# Shaping a minibinder against a rhodanese-related sulfurtransferase

The binder covers a surface where the target's N-terminal strand, a neighbouring strand, a loop and a helix meet, forming a largely hydrophobic patch bordered by arginines. The target is a rhodanese-related sulfurtransferase from Lachnoclostridium.

Target sequence: MSLITIAAKDLMKYIGENSVLIDLREESEYKEGHIPGAVNIVYKGVNETIIDYPKDMVLIFCCDRGNSSLLLGRHYSSLGYKVINVYGGFRAYRGEITVD

The starting minibinder, 84 residues long: NNFFGNLTEEELDEIQDELWELLMFIQDNEISPAIRQFLFRYVRRQLKEFKEMFKEAPEENEEDYELIINLLETIIEHLEEQAQ

Folding the sequences together gives this model.
Amino acid sequence: MSLITIAAKDLMKYIGENSVLIDLREESEYKEGHIPGAVNIVYKGVNETIIDYPKDMVLIFCCDRGNSSLLLGRHYSSLGYKVINVYGGFRAYRGEITVD
Amino acid sequence: NNFFGNLTEEELDEIQDELWELLMFIQDNEISPAIRQFLFRYVRRQLKEFKEMFKEAPEENEEDYELIINLLETIIEHLEEQAQ
Repeated sequence: MSLITIAAKDLMKYIGENSVLIDLREESEYKEGHIPGAVNIVYKGVNETIIDYPKDMVLIFCCDRGNSSLLLGRHYSSLGYKVINVYGGFRAYRGEITVD
Repeated sequence: NNFFGNLTEEELDEIQDELWELLMFIQDNEISPAIRQFLFRYVRRQLKEFKEMFKEAPEENEEDYELIINLLETIIEHLEEQAQ
């Protein structure tokens, strides 16, 4: 299985040039503060949330508490993606926050 | 048979945290075959019980039960992968 779960405190160790950090929260939550470098793709459901990145890119999913990211991560890993899920989601993250 | 039919939000949060930690432990460690078989039986039993509780869960707790079920299913998948 190409799905791993990591602690939010370790997130920055996994961000690299061939990875994308995807914030699955609502747009309003993202705009109020998000992890630097995160792209917002709002979770719409497992089959309705479309990720259009190359399969060789590592997908790092982060949501509010971890449920959406784990569901979507299981789905995209079954499609051949390498997926990282962030335990505890944005609520567990204690690092730098941006509003950009 | 489900004594946990009315779990509190605090109890649900604690269970979620324990399952997240178990998932990462299984992911990061090689588990002996004996312990892996024990965990398979334990986690499958918990999955069955939580699916029954979910059928009657209050609407405000549905997401908590969904996450617990999702975690239990993911743990089973990781245990199966280790067994190969």

Binder helix 1 lies over target T5 and Y87, while helix 3 runs past target N67, L70 and R74 toward M1. All structures here are predictions, and every effect on binding is computed from their interfaces rather than measured.

## Design 1

What does E21A/E66D/E73K/E77Q do, given that binder E73 and E77 form salt bridges with target R74, while E21 and E66 only graze the surface?

Computed binding goes down, so the start remains the running best. Binder D66 hydrogen-bonds to target N67, and binder Q77 to target R74, but both salt bridges disappear. Placing lysine beside that arginine probably adds repulsion.

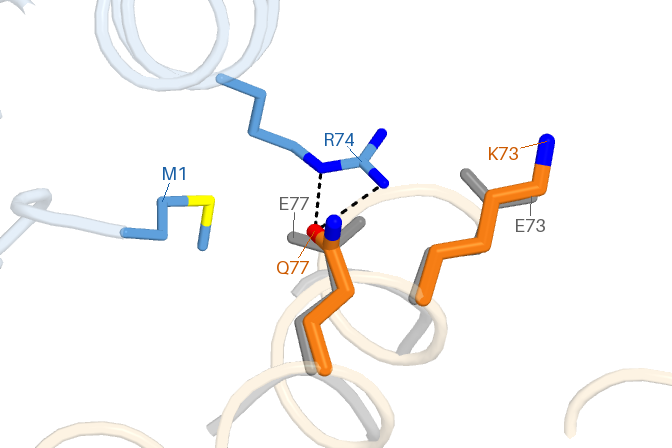
E77Q and E73K near target M1 and R74, with old side chains gray, new ones orange and target residues blue. The close-ups each come from a single predicted structure, whose polar contacts are dashed; the text counts only contacts that most of the models share.

## Design 2

Binder W20 covers target T5, G66, L70 and Y87, binder L67 meets target N67, and binder H78 hydrogen-bonds to target L3's backbone. How does W20F/I31L/L67V/H78W fare?

It brings a predicted gain and becomes the running best. Binder F20 keeps most of tryptophan's contacts, V67 adds target L71, and binder W78 rests on target M1 and I4. Binder L31 makes no lasting contact. Broader hydrophobic coverage may explain the gain, though no substitution is tested alone.

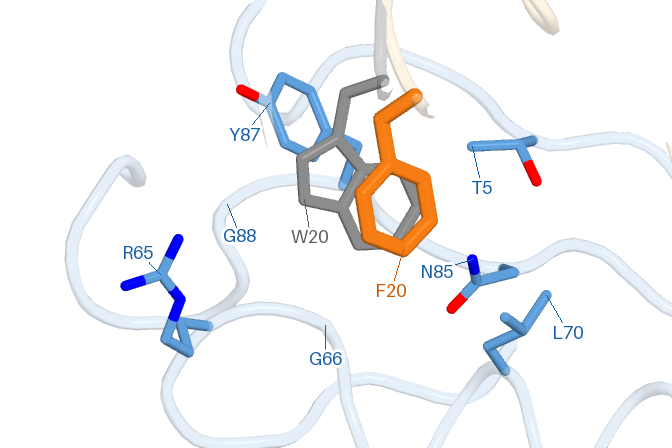
W20F among target T5, G66, L70 and Y87.

## Design 3

Binder E66 and V67 now touch target L71, and binder W78 and E81 touch target M1. What follows from E66L/V67L/W78L/E81M?

This design is far less likely to bind, by the model. Neither binder L66 nor L67 holds target L71, binder L78 loses contact, and M81 hardly reaches the target. Hydrophobicity apparently cannot replace fit.

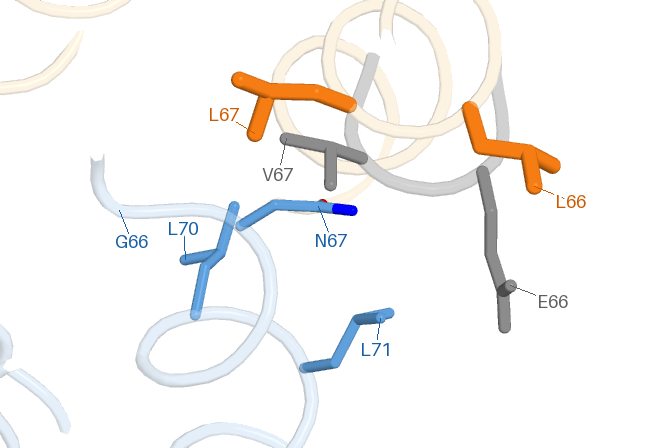
V67L and E66L near target N67, L70 and L71.

## Design 4

What happens with N70W/T74Q/E81M, when binder N70 and T74 hydrogen-bond to target R74 and binder E81 touches target M1?

The predicted loss is large, and the model cannot place the binder reliably. Tryptophan and glutamine may be too bulky this close to the target helix.

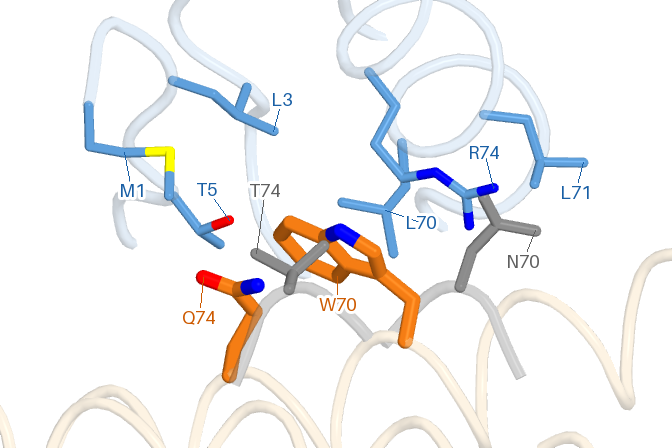
N70W and T74Q near target L3, L70, L71 and R74.

## Design 5

Binder E63 skims the target helix, E66 touches target L71, and binder L71 touches target L70. Where does E63V/E66R/L71Q lead?

It is predicted to diminish binding. Binder R66 and Q71 keep the same partners, while V63 has none. The contacts explain little, although polar glutamine may suit target L70 less well than leucine does.

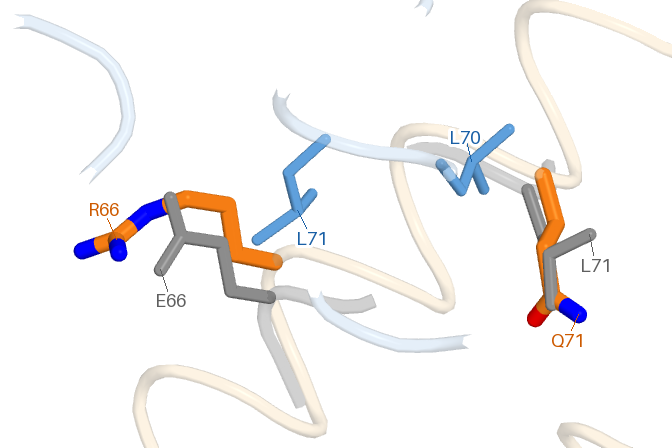
E66R and L71Q beside target L70 and L71.

## Design 6

Binder D17 pairs with target R65, binder M24 covers target T5, I6, A7 and Y87, and binder Q27 and T74 hydrogen-bond to target T5 and R74, respectively. What does D17V/M24N/Q27V/T74E do?

Computed binding drops sharply, leaving no trustworthy pose. Valine side chains cannot hydrogen-bond, and asparagine is shorter and more polar than methionine, so helix 1 probably loses several anchors together.

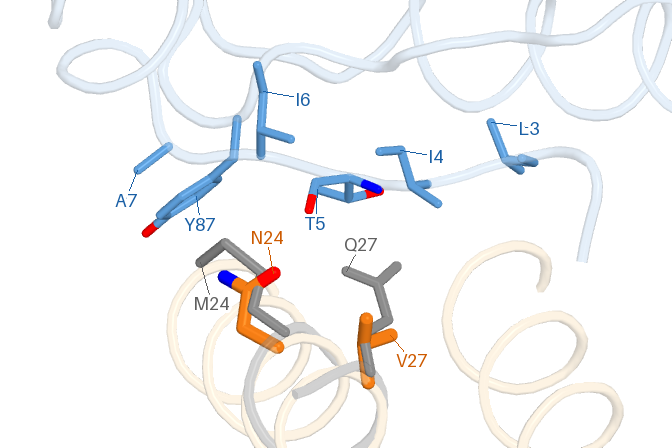
M24N and Q27V laid onto the earlier pose, near target I4, T5, I6, A7 and Y87.

## Design 7

How about D13Y/F20Q/M24L/E63H, when binder D13 pairs with target R65, binder F20 and M24 share target T5 and Y87, and binder E63 is peripheral?

The model finds binding much less likely and settles on no clear arrangement. Losing both a salt bridge and the central aromatic ring is a plausible cause.

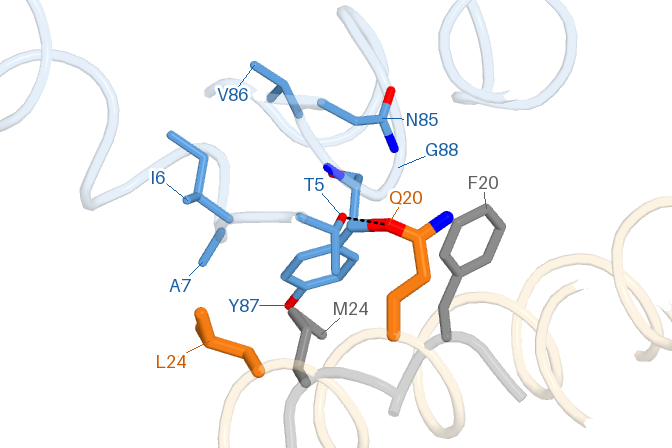
F20Q and M24L near target T5, I6, A7 and Y87.

## Design 8

D13N/F20T/E63A/N70L also alters that salt bridge and ring, along with binder N70, which lies against target L71 and R74. What is the result?

A large predicted loss follows, with the binder's position uncertain. Asparagine lacks the charge to pair with target R65, and threonine probably leaves the hydrophobic patch underfilled.

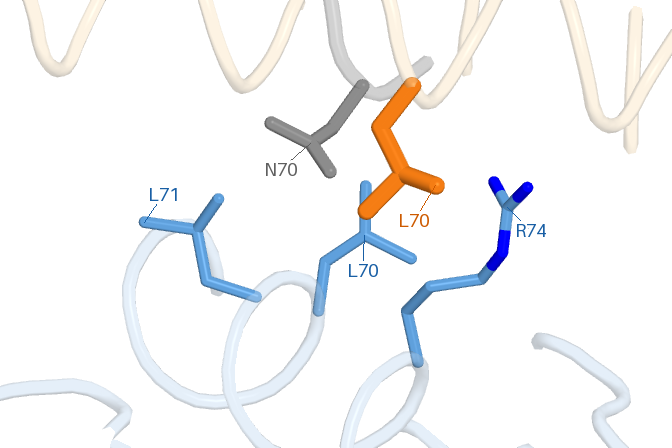
N70L beside target L70, L71 and R74.

## Design 9

What comes of F20L/Q27H/E73V, which replaces the ring on target Y87, a hydrogen bond to target T5's backbone and a salt bridge to target R74?

Computed binding falls steeply, and no dependable complex emerges. Leucine may be a poor stand-in for a flat ring, but the two polar interactions could matter as much.

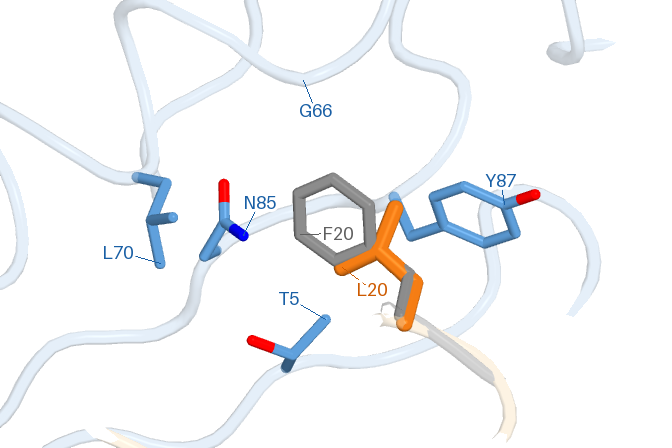
F20L laid onto the earlier pose, among target T5, L70 and Y87.

## Design 10

Binder T74 hydrogen-bonds to target R74, binder W78 covers target M1 and I4, and binder I15 has no regular partner. How does I15V/T74L/W78H compare?

Predicted binding is essentially unchanged, and design 2 remains the running best. Binder L74 nestles against target L3 and R74, while binder H78 gives up target I4. A gain and a loss may cancel.

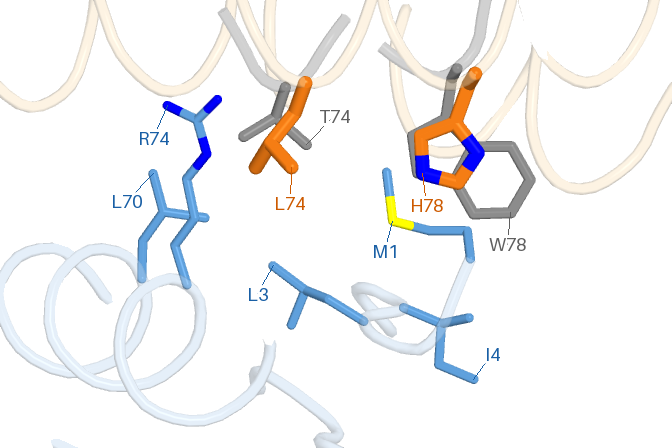
T74L and W78H near target M1, L3, I4 and R74.

## Design 11

Binder Q16 hydrogen-bonds to target N67, binder T74 to target R74, and binder S32 sits in a loop without stable contact. What does Q16I/S32A/T74L bring?

Computed binding goes up, making this the running best. Binder I16 only brushes target N67, but binder L74 fits against target L3, L70 and R74. Leucine's extra packing plausibly pays off when binder W78 is retained, though the other substitutions may contribute.

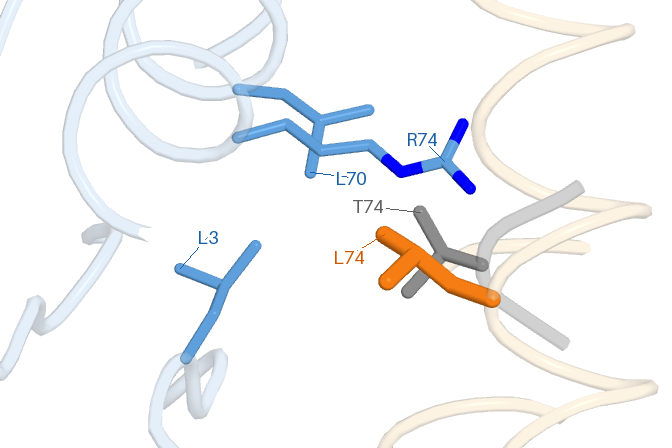
T74L among target L3, L70 and R74.

## Design 12

What about D13N/V67E/L71I, when binder D13 pairs with target R65 and binder V67 and L71 lean on the target helix?

The design is less likely to bind, by the model, and its pose shifts. Binder E67 takes over the salt bridge, and I71 meets target R65, G66, N67 and Y87. Relocating the negative charge may pull the binder into a poorer fit.

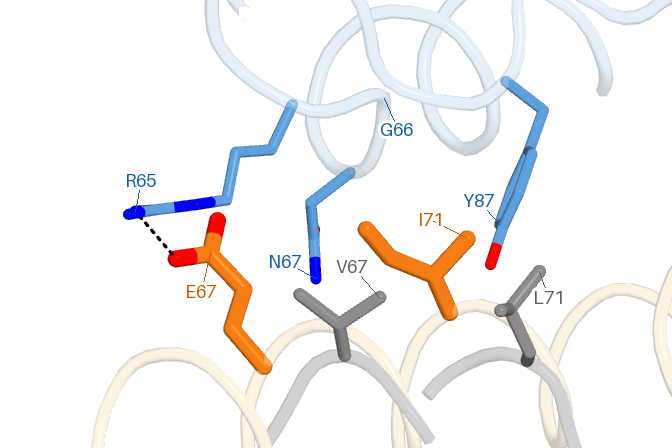
L71I and V67E near target R65, G66, N67 and Y87, with the old binder laid onto the new pose.

## Design 13

Binder E63 grazes target N67, S68 and L71, binder N70 hydrogen-bonds to target R74, and binder F4 and K55 lack lasting contacts. How does F4G/K55A/E63F/N70V perform?

It is predicted to boost binding and becomes the running best. Binder F63 lies against the residues that glutamate only grazed, and V70 contacts target L70, L71 and R74. Nonpolar cover over the target helix seems to outweigh the lost hydrogen bond, though the credit cannot be divided.

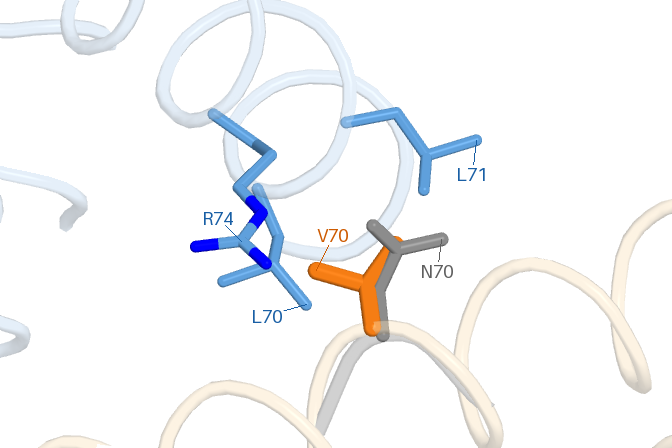
N70V beside target L70, L71 and R74.

## Design 14

Binder F63, L71 and L74 line the target helix, and binder E77 pairs with target R74. What does F63Y/L71M/L74K/E77D change?

Computed binding plunges, with no reliable placement of the binder. Lysine probably repels target R74, and the shorter aspartate may struggle to reach it.

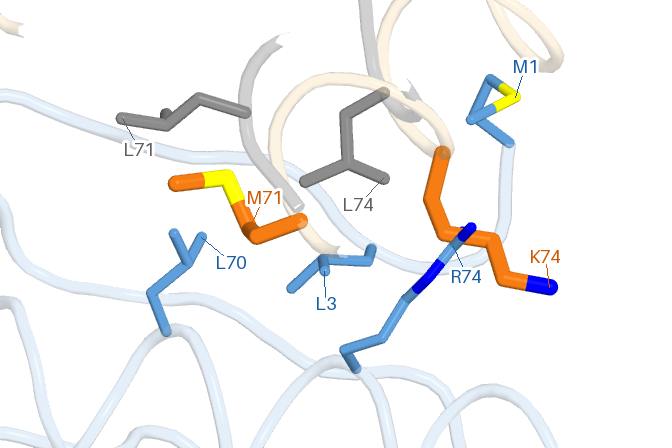
L71M and L74K laid onto the earlier pose, near target M1, L3, L70 and R74.

## Design 15

Binder I16 brushes target N67, binder F20 and Q27 meet target T5, and binder W78 covers target M1 and I4. Where does I16T/F20W/Q27N/W78M land?

The result is a predicted loss. Binder W20 hydrogen-bonds to target N67 but leaves target T5, while binder N27 and M78 both lose target I4. Thinner coverage of the N-terminal strand is the likely cost.

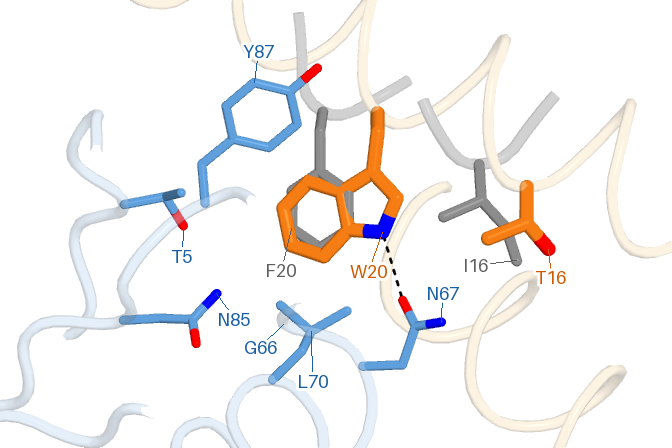
F20W and I16T near target T5, N67, L70 and Y87.

## Design 16

What follows D17E/M24R/V67T/E77I, when binder D17 and M24 engage target Y87, binder V67 touches target N67 and L71, and binder E77 pairs with target R74?

Binding becomes much less likely, by the model. Binder E17 loses the hydrogen bond to target Y87, binder R24 lets go of target I6, binder T67 leaves target L71, and binder I77 cannot form a salt bridge. These losses probably add up.

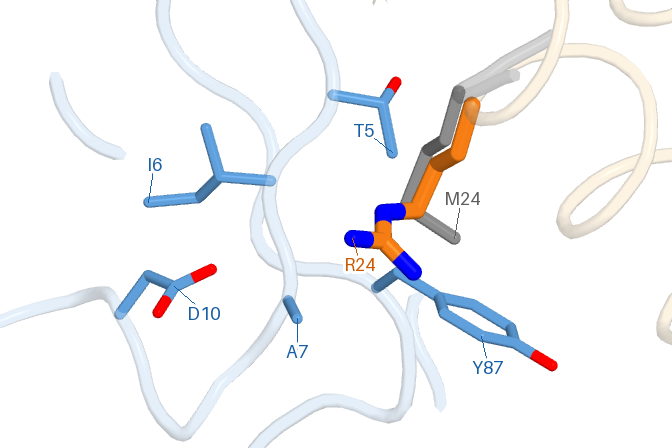
M24R near target T5, I6, A7, D10 and Y87.

## Design 17

Binder D13 pairs with target R65, binder F20 and V70 share target L70, and binder E21 skims target Y87. How does D13G/F20W/E21D/V70I turn out?

It is predicted to diminish binding greatly. Binder W20 and D21 gain hydrogen bonds and I70 keeps valine's partners, but the salt bridge vanishes and binder D17, M24 and Q27 shed contacts. Glycine may also destabilize helix 1.

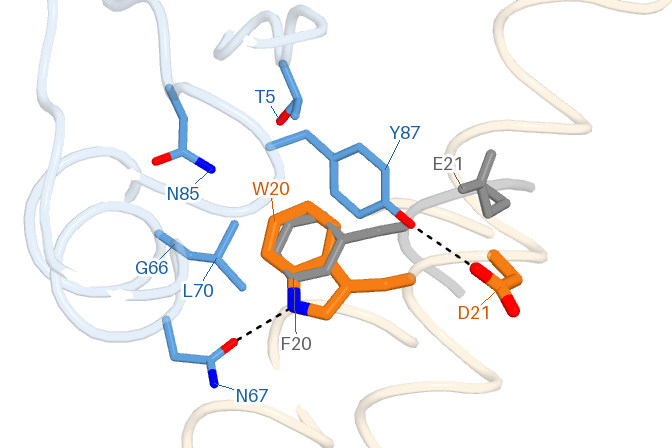
F20W and E21D near target T5, N67, L70 and Y87.

## Design 18

Binder Q27 holds target T5's backbone, binder E66 and V67 sit by target L71, and binder E77 pairs with target R74. What does Q27L/E66W/V67F/E77L yield?

The predicted loss is severe, and the pose is unresolved. The leucines remove polar anchors, while the new rings may crowd the target helix.

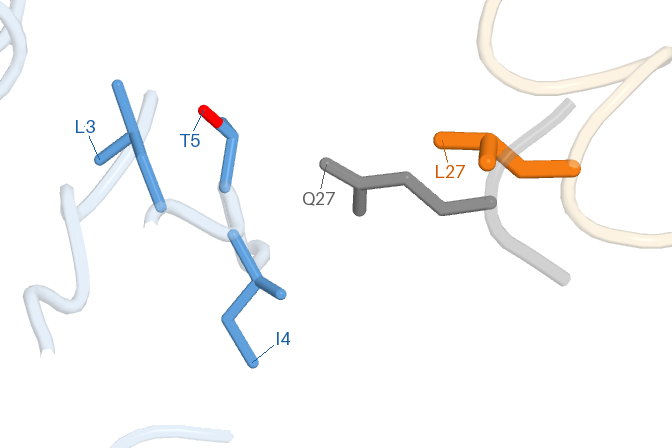
Q27L laid onto the earlier pose, beside target L3, I4 and T5.

## Design 19

What happens with E21R/F63A/V67P/E73R, when binder E21 skims target Y87, binder F63 and V67 cover target L71, and binder E73 pairs with target R74?

Computed binding goes far down. Binder A63 and P67 both lose target L71, and binder R73 scarcely reaches target R74. Charge repulsion and proline's distortion of helix 3 probably compound the lost packing.

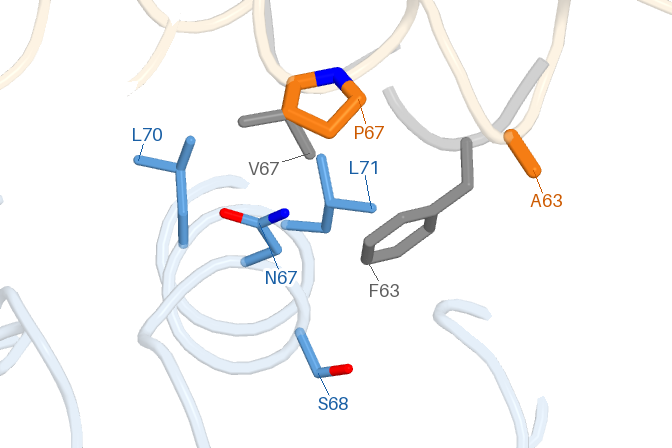
V67P and F63A near target N67, S68, L70 and L71.

## What this target wants from a binder

Design 13 is the overall best and is far more likely to bind than the start, by the model. It combines the substitutions of designs 2, 11 and 13.

Its sequence: NNFGGNLTEEELDEIIDELFELLMFIQDNELAPAIRQFLFRYVRRQLKEFKEMFAEAPEENEFDYEVIIVLLELIIEWLEEQAQ

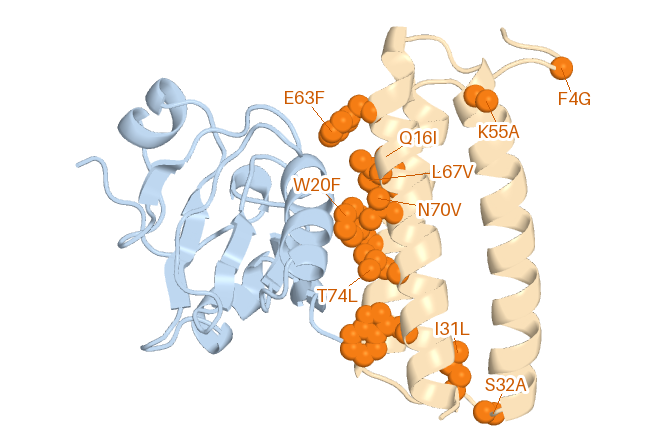
The final complex, with the target pale blue, the binder pale orange and side chains that differ from the start as orange spheres.

The predictions favor a closely fitted hydrophobic centre. On helix 1, binder F20 and M24 supply a flat ring and a flexible nonpolar chain over target T5 and Y87. On helix 3, aromatic F63 and W78 flank compact V67 and V70 and the leucines at 71 and 74, together covering the target's helix and N-terminus.

They also favor keeping polar anchors around that centre: an acid at binder 13 for target R65, glutamates at binder 73 and 77 for target R74, binder D17 for target Y87, and binder Q27 for target T5's backbone.

Because the substitutions come in groups, rules for single positions are inferences. The predictions argue against positive charge facing target R74, anything bulkier than valine at binder 67 or 70, and glycine or proline within the contact helices. They also disfavor replacing binder F20 or M24, or trading the polar anchors for hydrophobic side chains.